# Side-chain swaps in a nanobody against 4a-hydroxytetrahydrobiopterin dehydratase

A surface that mixes charged side chains, nonpolar patches and exposed backbone poses a chemical problem: a binder must displace water while giving each buried polar group a new partner. The surface examined here belonged to a 4a-hydroxytetrahydrobiopterin dehydratase from the Bacteroidota/Chlorobiota group, and the binder was a 114-residue nanobody. All structures were computed models, and all binding outcomes were predictions drawn from them rather than measurements.

Target sequence: MDKLPEEEIKRLLTELPGWEYDGKSIKKIFSAKNYPAAMGFVTAIGGICQRKNHHPDFILMKFREIEVSFSTHSAGGITEKDIEIAKELENLPL

Starting nanobody: DVQLQESGGGLVQAGGSLRLSCAASGSVSDFLEMGWWRQAPGKEREFVARISRRGIILLADSVKGRFTISIDSAENTLALQMNRLKPEDTAVYYCFAYRNQVYWGQGTQVTVSS

Predicted structure:
């Protein structure tokens, strides 16, 4: 899996509201309506990532806010795997 | 629940400048991200710019070097400074804000004449 050029990452992120590229990872903060919804969202992320055999750098939960960070460590950057997971997370209910 | 209102649009000659503002019904600091899209007649809606709560800015290539996006916490507004305007910048400009979902404003017309 080849890492994406920075300009391609930026172009792809224009279609993904809330996703940021910091030069190393793509990240987004999701805001759930309440704490149980946040816990359910974190669990759903885990399920999706396990099914795709591609896991986040971290998931950080602050009450109702969930920050996720993705990169492809073996590629030394962002790959299509990271973008595809970001797209799938956008389909999850919060 | 969230209401966004754009202002600052109008008619300007090519090479001129305009400053768009977007007022939000709540505090702009409550949003994770705010930004602008535009739509020219007969064309699909096009990304222009966005700024995150952390201050990370993304600009479309077509506006880099000409447009500046910022949040004014004191005025509780999102701003888009548009310089060196070209006729191809003519469009309805829409403010958006993201919190738990994306909210849109009603749009403000920008017309750039030759």
């Amino acid at each position: 899996m080849d890492k994406l050029p920075e300009e391609e990452i930026k172009r792809l992120l224009t279609e993904l509201p809330g996703w940021e590229y910091d030069g190393k990872s793509i990240k987004k903060i999701f805001s759930a309506k309440n704490y149980p919804a946040a816990m359910g969202f974190v669990t759903a992320i885990g399920g999706i990532c396990q099914r795709k055999n591609h896991h986040p750098d971290f998931i950080l939960m602050k009450f109702r806010e969930i920050e996720v960070s993705f990169s492809t460590h073996s590629a030394g950057g962002i790959t299509e795997k990271d973008i595809e997971i970001a797209k799938e997370l956008e389909n999850l209910p919060l | 629940d969230v209401q966004l209102q754009e202002s600052g649009g109008g008619l300007v000659q090519a090479g001129g400048s305009l400053r768009l503002s977007c007022a939000a019904s709540g505090s702009v600091s409550d949003f994770l991200e705010m930004g602008w899209w535009r739509q020219a007649p007969g064309k699909e809606r096009e990304f222009v710019a966005r700024i995150s709560r952390r201050g990370i800015i993304l600009l479309a290539d077509s506006v880099k070097g000409r447009f500046t996006i910022s949040i004014d916490s004191a005025e509780n507004t999102l701003a888009l400074q548009m310089n060196r305007l070209k006729p191809e910048d003519t469009a309805v400009y829409y403010c958006f804000a993201y919190r738990n979902q994306v909210y849109w404003g009603q749009g403000t017309q920008v017309t750039v004449s030759s």

Residues were numbered sequentially along each chain, not by an antibody scheme. Swaps were always in the binder, and the residues they touched were the target's. Each design was compared with its parent, the best design up to that point.

## Side chains of CDR2 and CDR3

The first design combined R53L in CDR2 with Y98F in CDR3. The starting nanobody had no reliable pose, so neither old residue had assignable contacts. In this variant, the predicted interaction with the target was weakened. It also lacked a reliable pose, leaving no structural explanation, and the parent was kept.

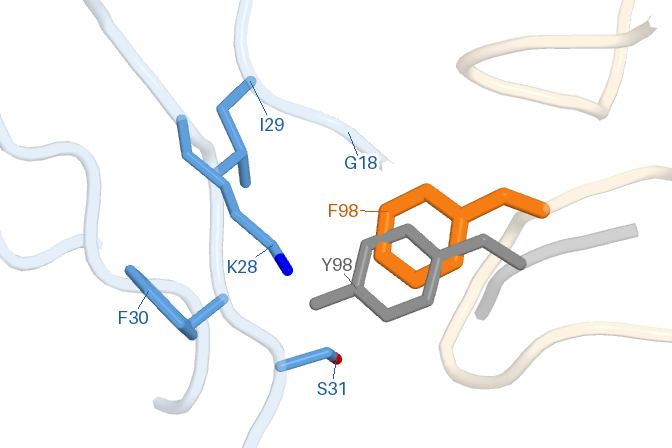
Y98F near target Gly18 and Lys28 to Ser31, with the old side chain gray, the new one orange and target residues blue, as in all close-ups. These views use one predicted model apiece and draw its polar contacts as dashes; some don't hold up in repeat predictions, and the text doesn't count them.

I56F changed a CDR2 isoleucine whose contacts were likewise unknown. With this swap, the modelled association seemed to improve. A credible pose emerged, with Phe56 lying against the target's Glu20 and Tyr21. The broad aromatic ring probably covered this patch better than a branched aliphatic chain. This design became the parent.

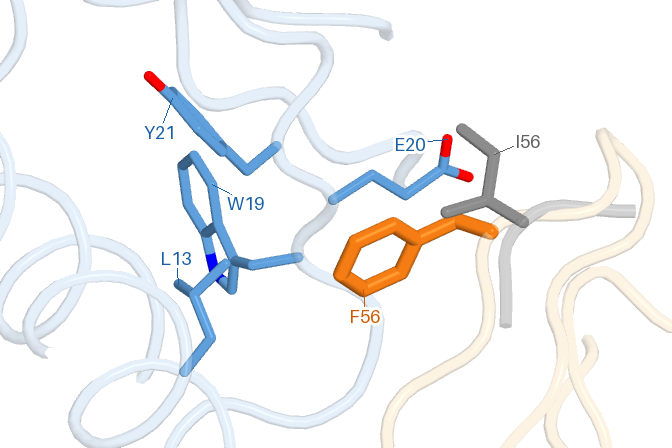
I56F with target Leu13, Trp19, Glu20 and Tyr21.

S52N and V102Y came together. In CDR2, Ser52 had touched and hydrogen-bonded to the target's Glu20, while Val102 in CDR3 had made no consistent contact. Predicted target engagement improved relative to the parent. Asn52 kept the hydrogen bond, and Tyr102 reached Pro17. Aromatic rings stack well on proline, which could explain the gain, although neither swap was tested alone. Both were carried forward.

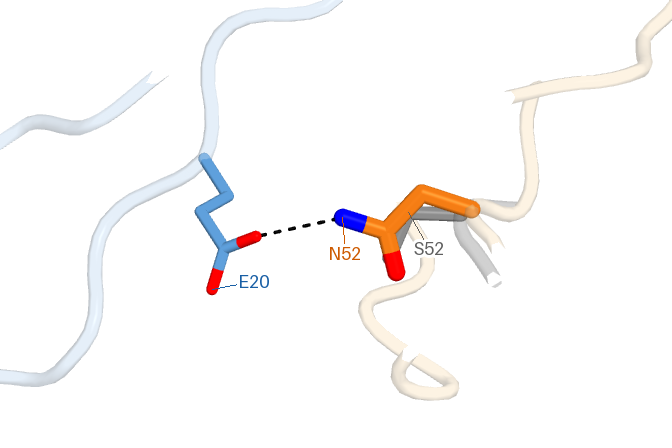
S52N beside target Glu20.

R54N and R99L removed arginines from CDR2 and CDR3. Arg54 had formed salt bridges with the target's Glu20 and Glu67, whereas Arg99 had only grazed Ser31. Affinity was predicted to decrease, and the parent stayed. Leu99 still grazed Ser31, but Asn54 merely brushed Glu20 and Ile29. Losing a long, positive side chain between acidic residues was the likelier cause.

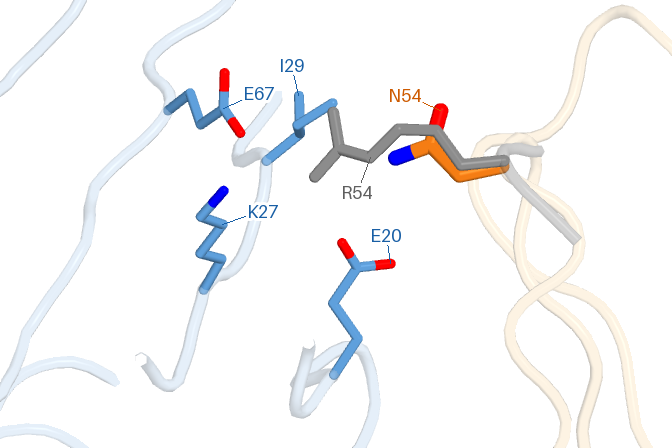
R54N with target Glu20, Lys27, Ile29 and Glu67.

## Facing the target's helix and adjoining loop

R50S and L58I both lay in CDR2. Arg50 had hydrogen-bonded to the backbone of the target's Leu13, Leu16 and Trp19 and rested on Pro17, while Leu58 had covered Lys10, Leu13 and Thr14 on the helix. The pair was expected to weaken binding greatly and was dropped. No dependable pose remained. Serine was probably too short to reach the carbonyls that arginine had bridged, though the swaps could not be separated here.

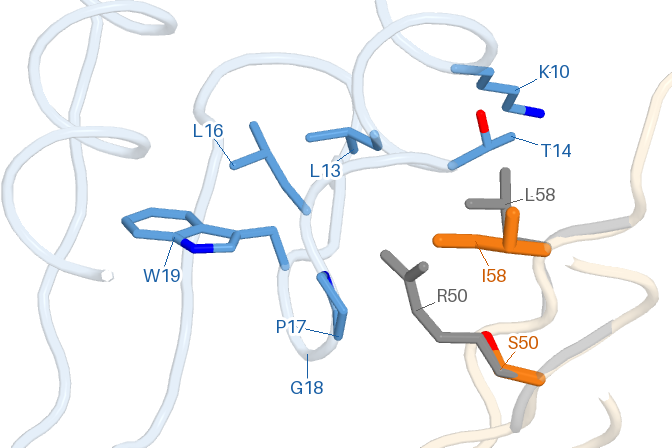
R50S and L58I, laid onto the parent's pose, with target Lys10, Leu13, Thr14 and Leu16 to Trp19.

R50H altered the same backbone-binding arginine, and F56S replaced the ring lying on the target's Glu20 and Tyr21. The prediction was a severe setback, so the parent remained. The binder again lost its defined placement. Histidine lacks arginine's reach and array of donors, and serine offers little packing surface, so either swap could have been responsible.

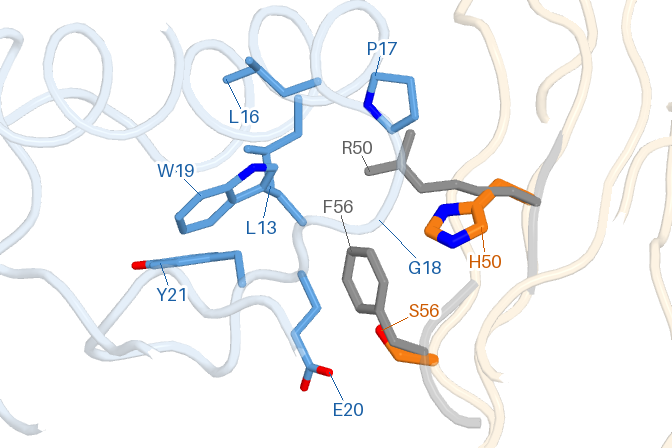
R50H and F56S, laid onto the parent's pose, with target Leu13 and Leu16 to Tyr21.

E33Q in CDR1 accompanied N100Y in CDR3. Glu33 had hydrogen-bonded to the backbone of the target's Gly18, and Asn100 had lightly touched Ser31. In this variant, the computed interaction was weakened sharply, and neither swap was kept. Without a trustworthy pose, the cause was unclear: glutamine might have been a poorer backbone partner, or tyrosine too bulky.

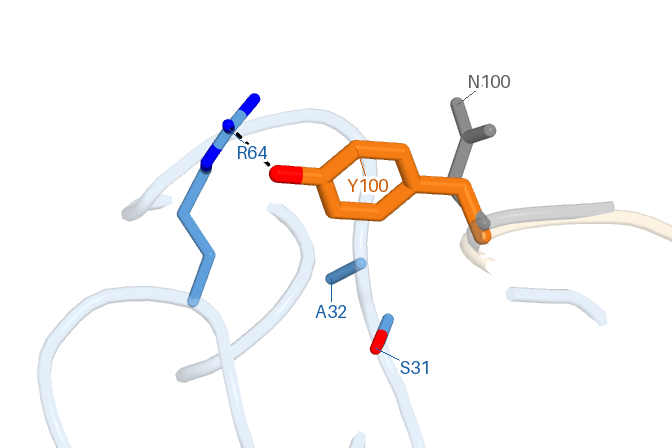
N100Y near target Ser31, Ala32 and Arg64.

## Around the target's Pro17 and Glu20

N52G and L59F were both in CDR2. Asn52 had hydrogen-bonded to the target's Glu20, and Leu59 had made no lasting contact. With these swaps, the modelled association seemed to improve, and the design became the parent. Gly52 scarcely touched Glu20, and Phe59 stayed off the target. Elsewhere, the binder's Leu32 gained contact with Gly18 and Lys28, and its Glu33 with Pro17. Arg50 left Pro17, and salt bridges from Arg53 to Glu65 and from Arg54 to Glu20 disappeared. The benefit therefore seemed indirect, perhaps a reseating of the loops, and could not be assigned to either swap.

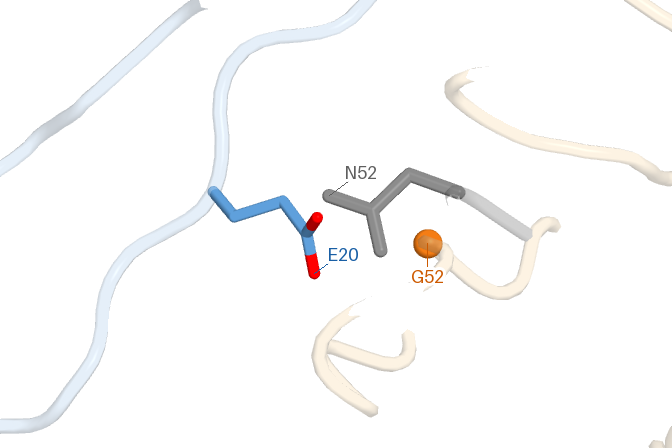
N52G beside target Glu20.

E33N shortened and neutralized the CDR1 residue that touched the target's Pro17 and bonded to the Gly18 backbone. Predicted engagement was comparable to that of the parent, which was retained. Asn33 kept the bond but not the proline contact. The binder's Asn100 gained a bond to the Ser31 backbone, while Arg54 left Lys27 and Gly55 lost its bond to Glu20. A negative charge at position 33 appeared dispensable.

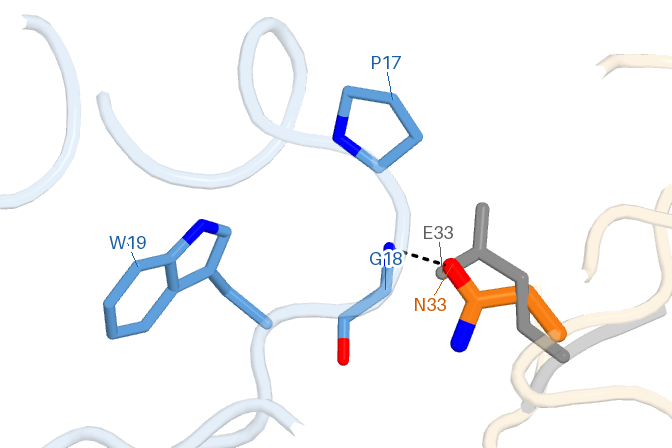
E33N with target Pro17, Gly18 and Trp19.

F56R and L58Y changed neighboring hydrophobic residues in CDR2. Both had covered the target's Lys10 and Leu13, and Phe56 had also lain on Glu20 and Tyr21, with a backbone hydrogen bond to Glu20. Affinity was predicted to fall steeply, and the pair was discarded. No convincing pose survived. Arginine may have placed positive charge too near Lys10, and tyrosine may have crowded the helix.

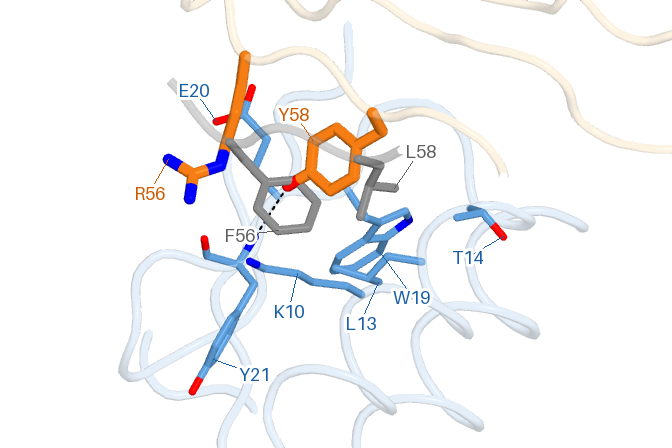
F56R and L58Y with target Lys10, Leu13, Thr14 and Trp19 to Tyr21.

F59L reverted a CDR2 residue that had no steady contact, and Y102P replaced the CDR3 ring on the target's Pro17. The pair was expected to weaken binding, so the parent stood. Neither new residue held a contact, and the binder's Leu58 slipped off Leu13. Lost ring packing was a plausible cause, but proline's backbone constraint or the reversion could have contributed.

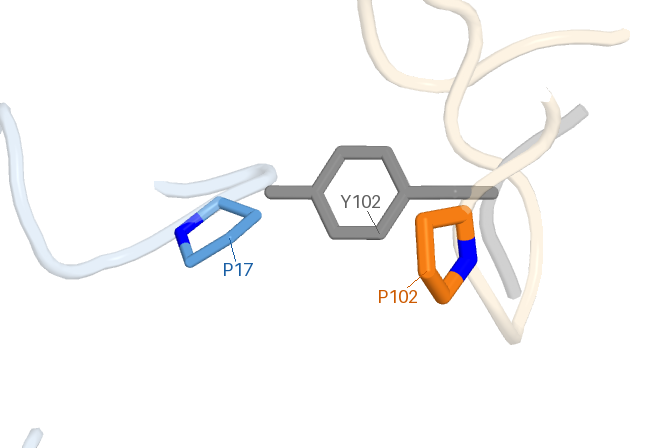
Y102P beside target Pro17.

R50Y was a lone swap of the CDR2 arginine bonded to the backbone of the target's Leu13, Leu16 and Trp19. It amounted to a major predicted setback and was not kept. As with serine and histidine here, the pose became unreliable. This design isolated position 50 and suggested that neither bulk nor a hydroxyl could replace a guanidinium group donating to several carbonyls at once.

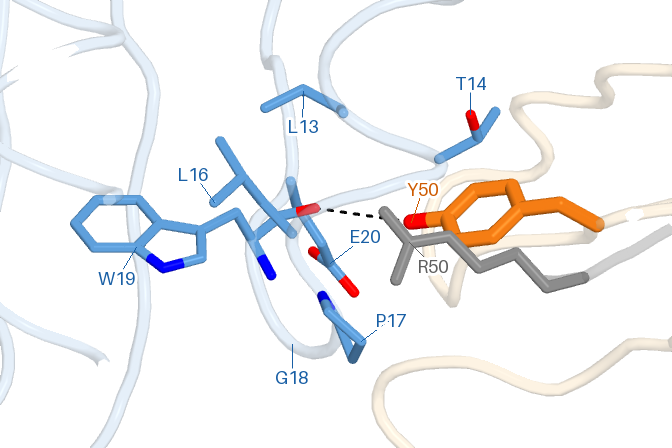
R50Y with target Leu13, Thr14 and Leu16 to Glu20.

L32Y in CDR1 was paired with G52A in CDR2. Leu32 had contacted the target's Gly18, Lys28 and Ile29, while Gly52 had skimmed Glu20. In this variant, the predicted interaction was preserved, and the parent was unchanged. Tyr32 kept Ile29 and hydrogen-bonded to Glu65, and Ala52 packed against Glu20. Among other shifts, the binder's Arg54 regained its Glu20 salt bridge, but the backbones of Arg53 and Arg54 lost their bonds to that residue. Gains and losses apparently balanced.

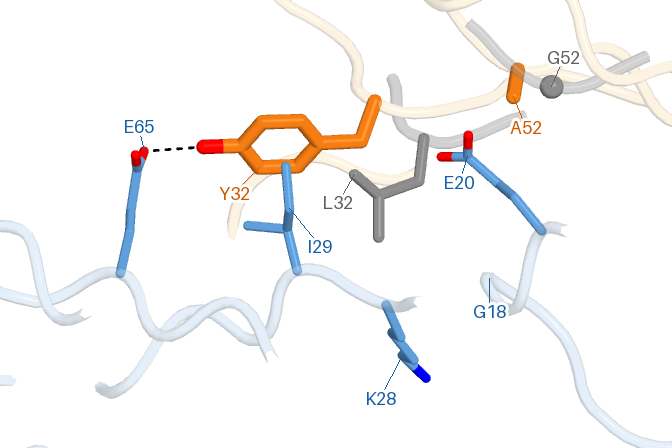
L32Y and G52A with target Gly18, Glu20, Lys28, Ile29 and Glu65.

## The CDR2 turn and the flanking packing surfaces

G55D and L58A both fell in CDR2. The Gly55 backbone had bonded to the target's Glu20, and Leu58 had rested on Lys10 and Leu13. With these swaps, the modelled association seemed to deteriorate badly, and they were dropped. No pose could be trusted. Aspartate may have strained the turn or repelled Glu20, while alanine probably left the helix uncovered.

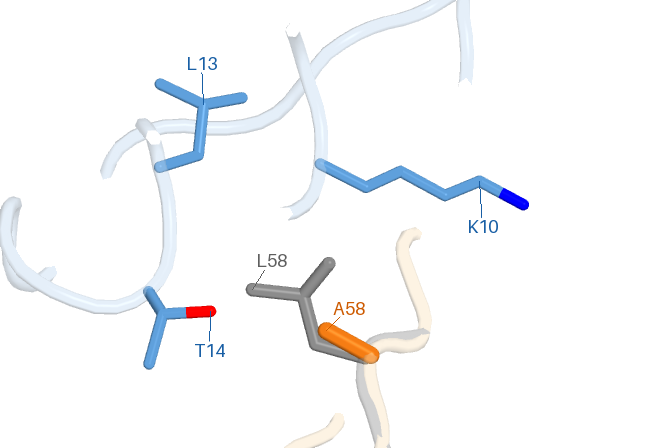
L58A, laid onto the parent's pose, with target Lys10, Leu13 and Thr14.

R53S was combined with Y98L. In CDR2, Arg53 had bonded to the target's Glu20 through its backbone. In CDR3, Tyr98 had covered Pro17 and Gly18 and hydrogen-bonded to Lys28. Predicted engagement was far below that of the parent, which was kept. Ser53 preserved the backbone bond, but Leu98 retained only Pro17. The binder's Leu32 also left Gly18 and Lys28, and Arg54 left Lys27. Loss of the tyrosine's ring and hydroxyl was the more evident explanation, though it was not isolated.

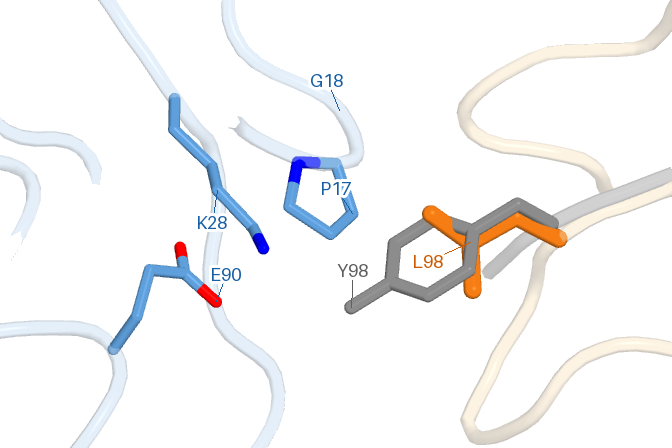
Y98L with target Pro17, Gly18, Lys28 and Glu90.

G52T and L58W enlarged the CDR2 glycine near the target's Glu20 and the leucine on Lys10 and Leu13. Affinity was predicted to decrease greatly, and neither swap was adopted. Thr52 touched and hydrogen-bonded to Glu20, while Trp58 traded Leu13 for Glu20 and Tyr21. The binder's Arg50 lost its bond to Leu13, Leu32 lost contacts, and Asp61 approached the like-charged Glu7. The added bulk probably displaced the binder, at a cost that new contacts did not repay.

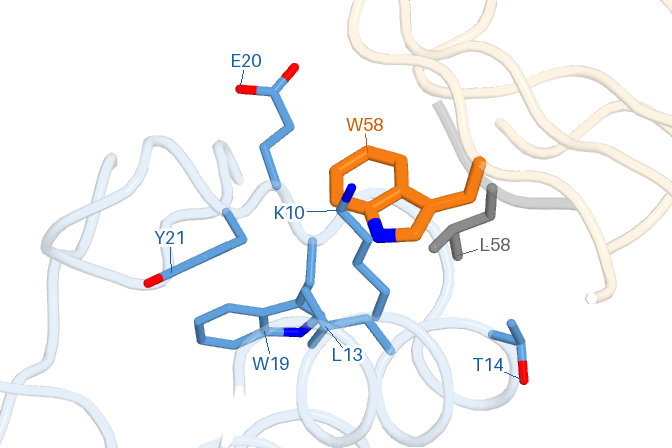
L58W with target Lys10, Leu13, Thr14 and Trp19 to Tyr21.

F56Y altered the CDR2 ring spanning the target's Lys10, Leu13, Glu20 and Tyr21, and Y98M replaced the CDR3 tyrosine on Pro17, Gly18 and Lys28. The pair was expected to weaken binding, and the parent remained. Tyr56 kept its packing on Glu20 and Tyr21 but lost the helix and its backbone bond. Met98 made no stable contact, and the binder's Leu32 and Glu33 lost packing. A hydroxyl may have suited the helix patch poorly, and flexible methionine apparently could not stand in for tyrosine.

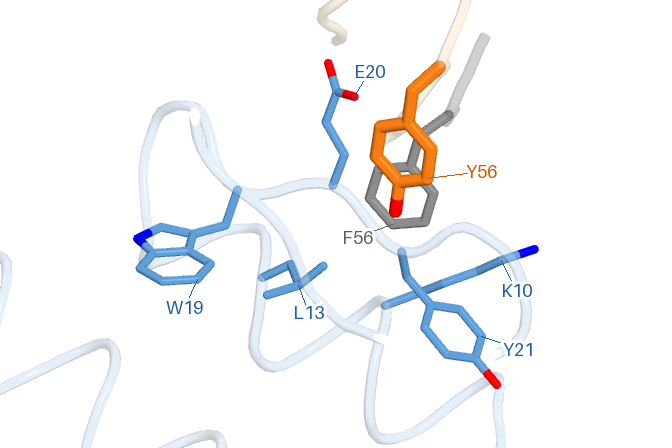
F56Y with target Lys10, Leu13 and Trp19 to Tyr21.

L58I alone changed the branching of the CDR2 residue on the target's Lys10 and Leu13. The predicted result was an improvement, and the swap was kept. Ile58 touched the same residues, and the binder's Arg54 left Lys27, so the contacts did not explain the gain. A β-branched residue may have stiffened the strand or fitted more snugly. The result also pointed to R50S as the harmful half of the earlier pair, albeit in a different parent.

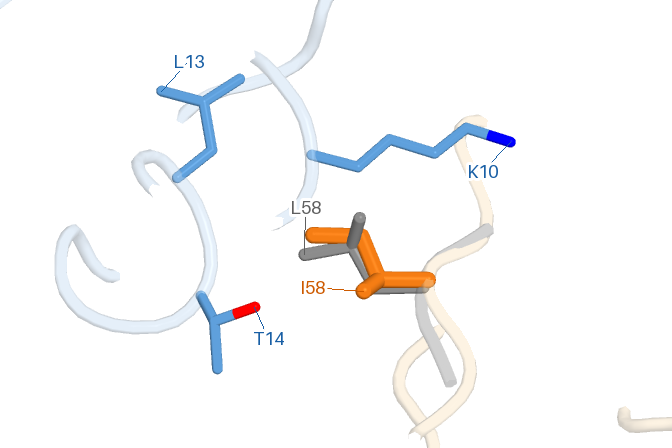
L58I with target Lys10, Leu13 and Thr14.

## The whole interface

The L58I design was the best overall, differing from the start by S52G, I56F, L58I, L59F and V102Y. It had a confidently modelled interface and was predicted to bind far better than the starting nanobody.

Final nanobody: DVQLQESGGGLVQAGGSLRLSCAASGSVSDFLEMGWWRQAPGKEREFVARIGRRGFIIFADSVKGRFTISIDSAENTLALQMNRLKPEDTAVYYCFAYRNQYYWGQGTQVTVSS

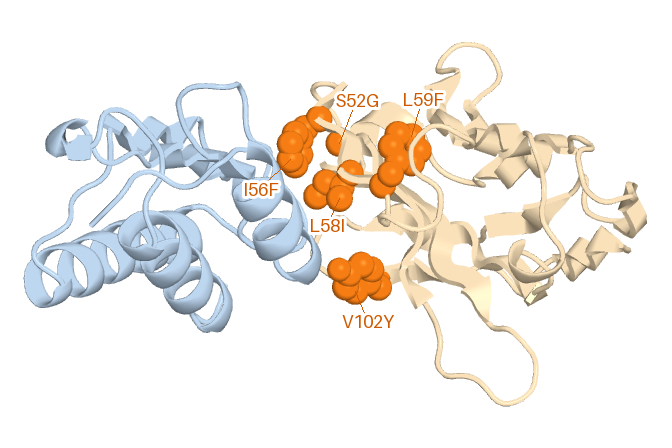
The final complex, with the target pale blue, the binder pale orange and side chains that differ from the start as orange spheres.

The predictions favored a binder centered on the target's Pro17 to Tyr21 loop and the preceding helix. The clearest requirement was arginine at binder position 50, bonding to the backbone of Leu13, Leu16 and Trp19. Phenylalanine at 56 and a medium aliphatic residue at 58, preferably isoleucine, covered Lys10 and Leu13. The binder's backbone from 53 to 56 held Glu20, with Arg54 pairing with Glu67 and a small residue fitting at 52.

Tyrosines at 98 and 102 were favored against Pro17, the former also bonding to Lys28. Position 33 accepted glutamate or asparagine as a partner for the Gly18 backbone, and position 32 tolerated leucine or tyrosine against Ile29. In the binder's framework, Phe47 met Thr14 and Lys64 paired with Glu7, though neither was varied.

The predictions argued most directly against replacing Arg50. On the weaker evidence of paired swaps, they also disfavored polar residues at 56, very small or aromatic ones at 58, an acid at 55, and removal of Arg54 or either tyrosine.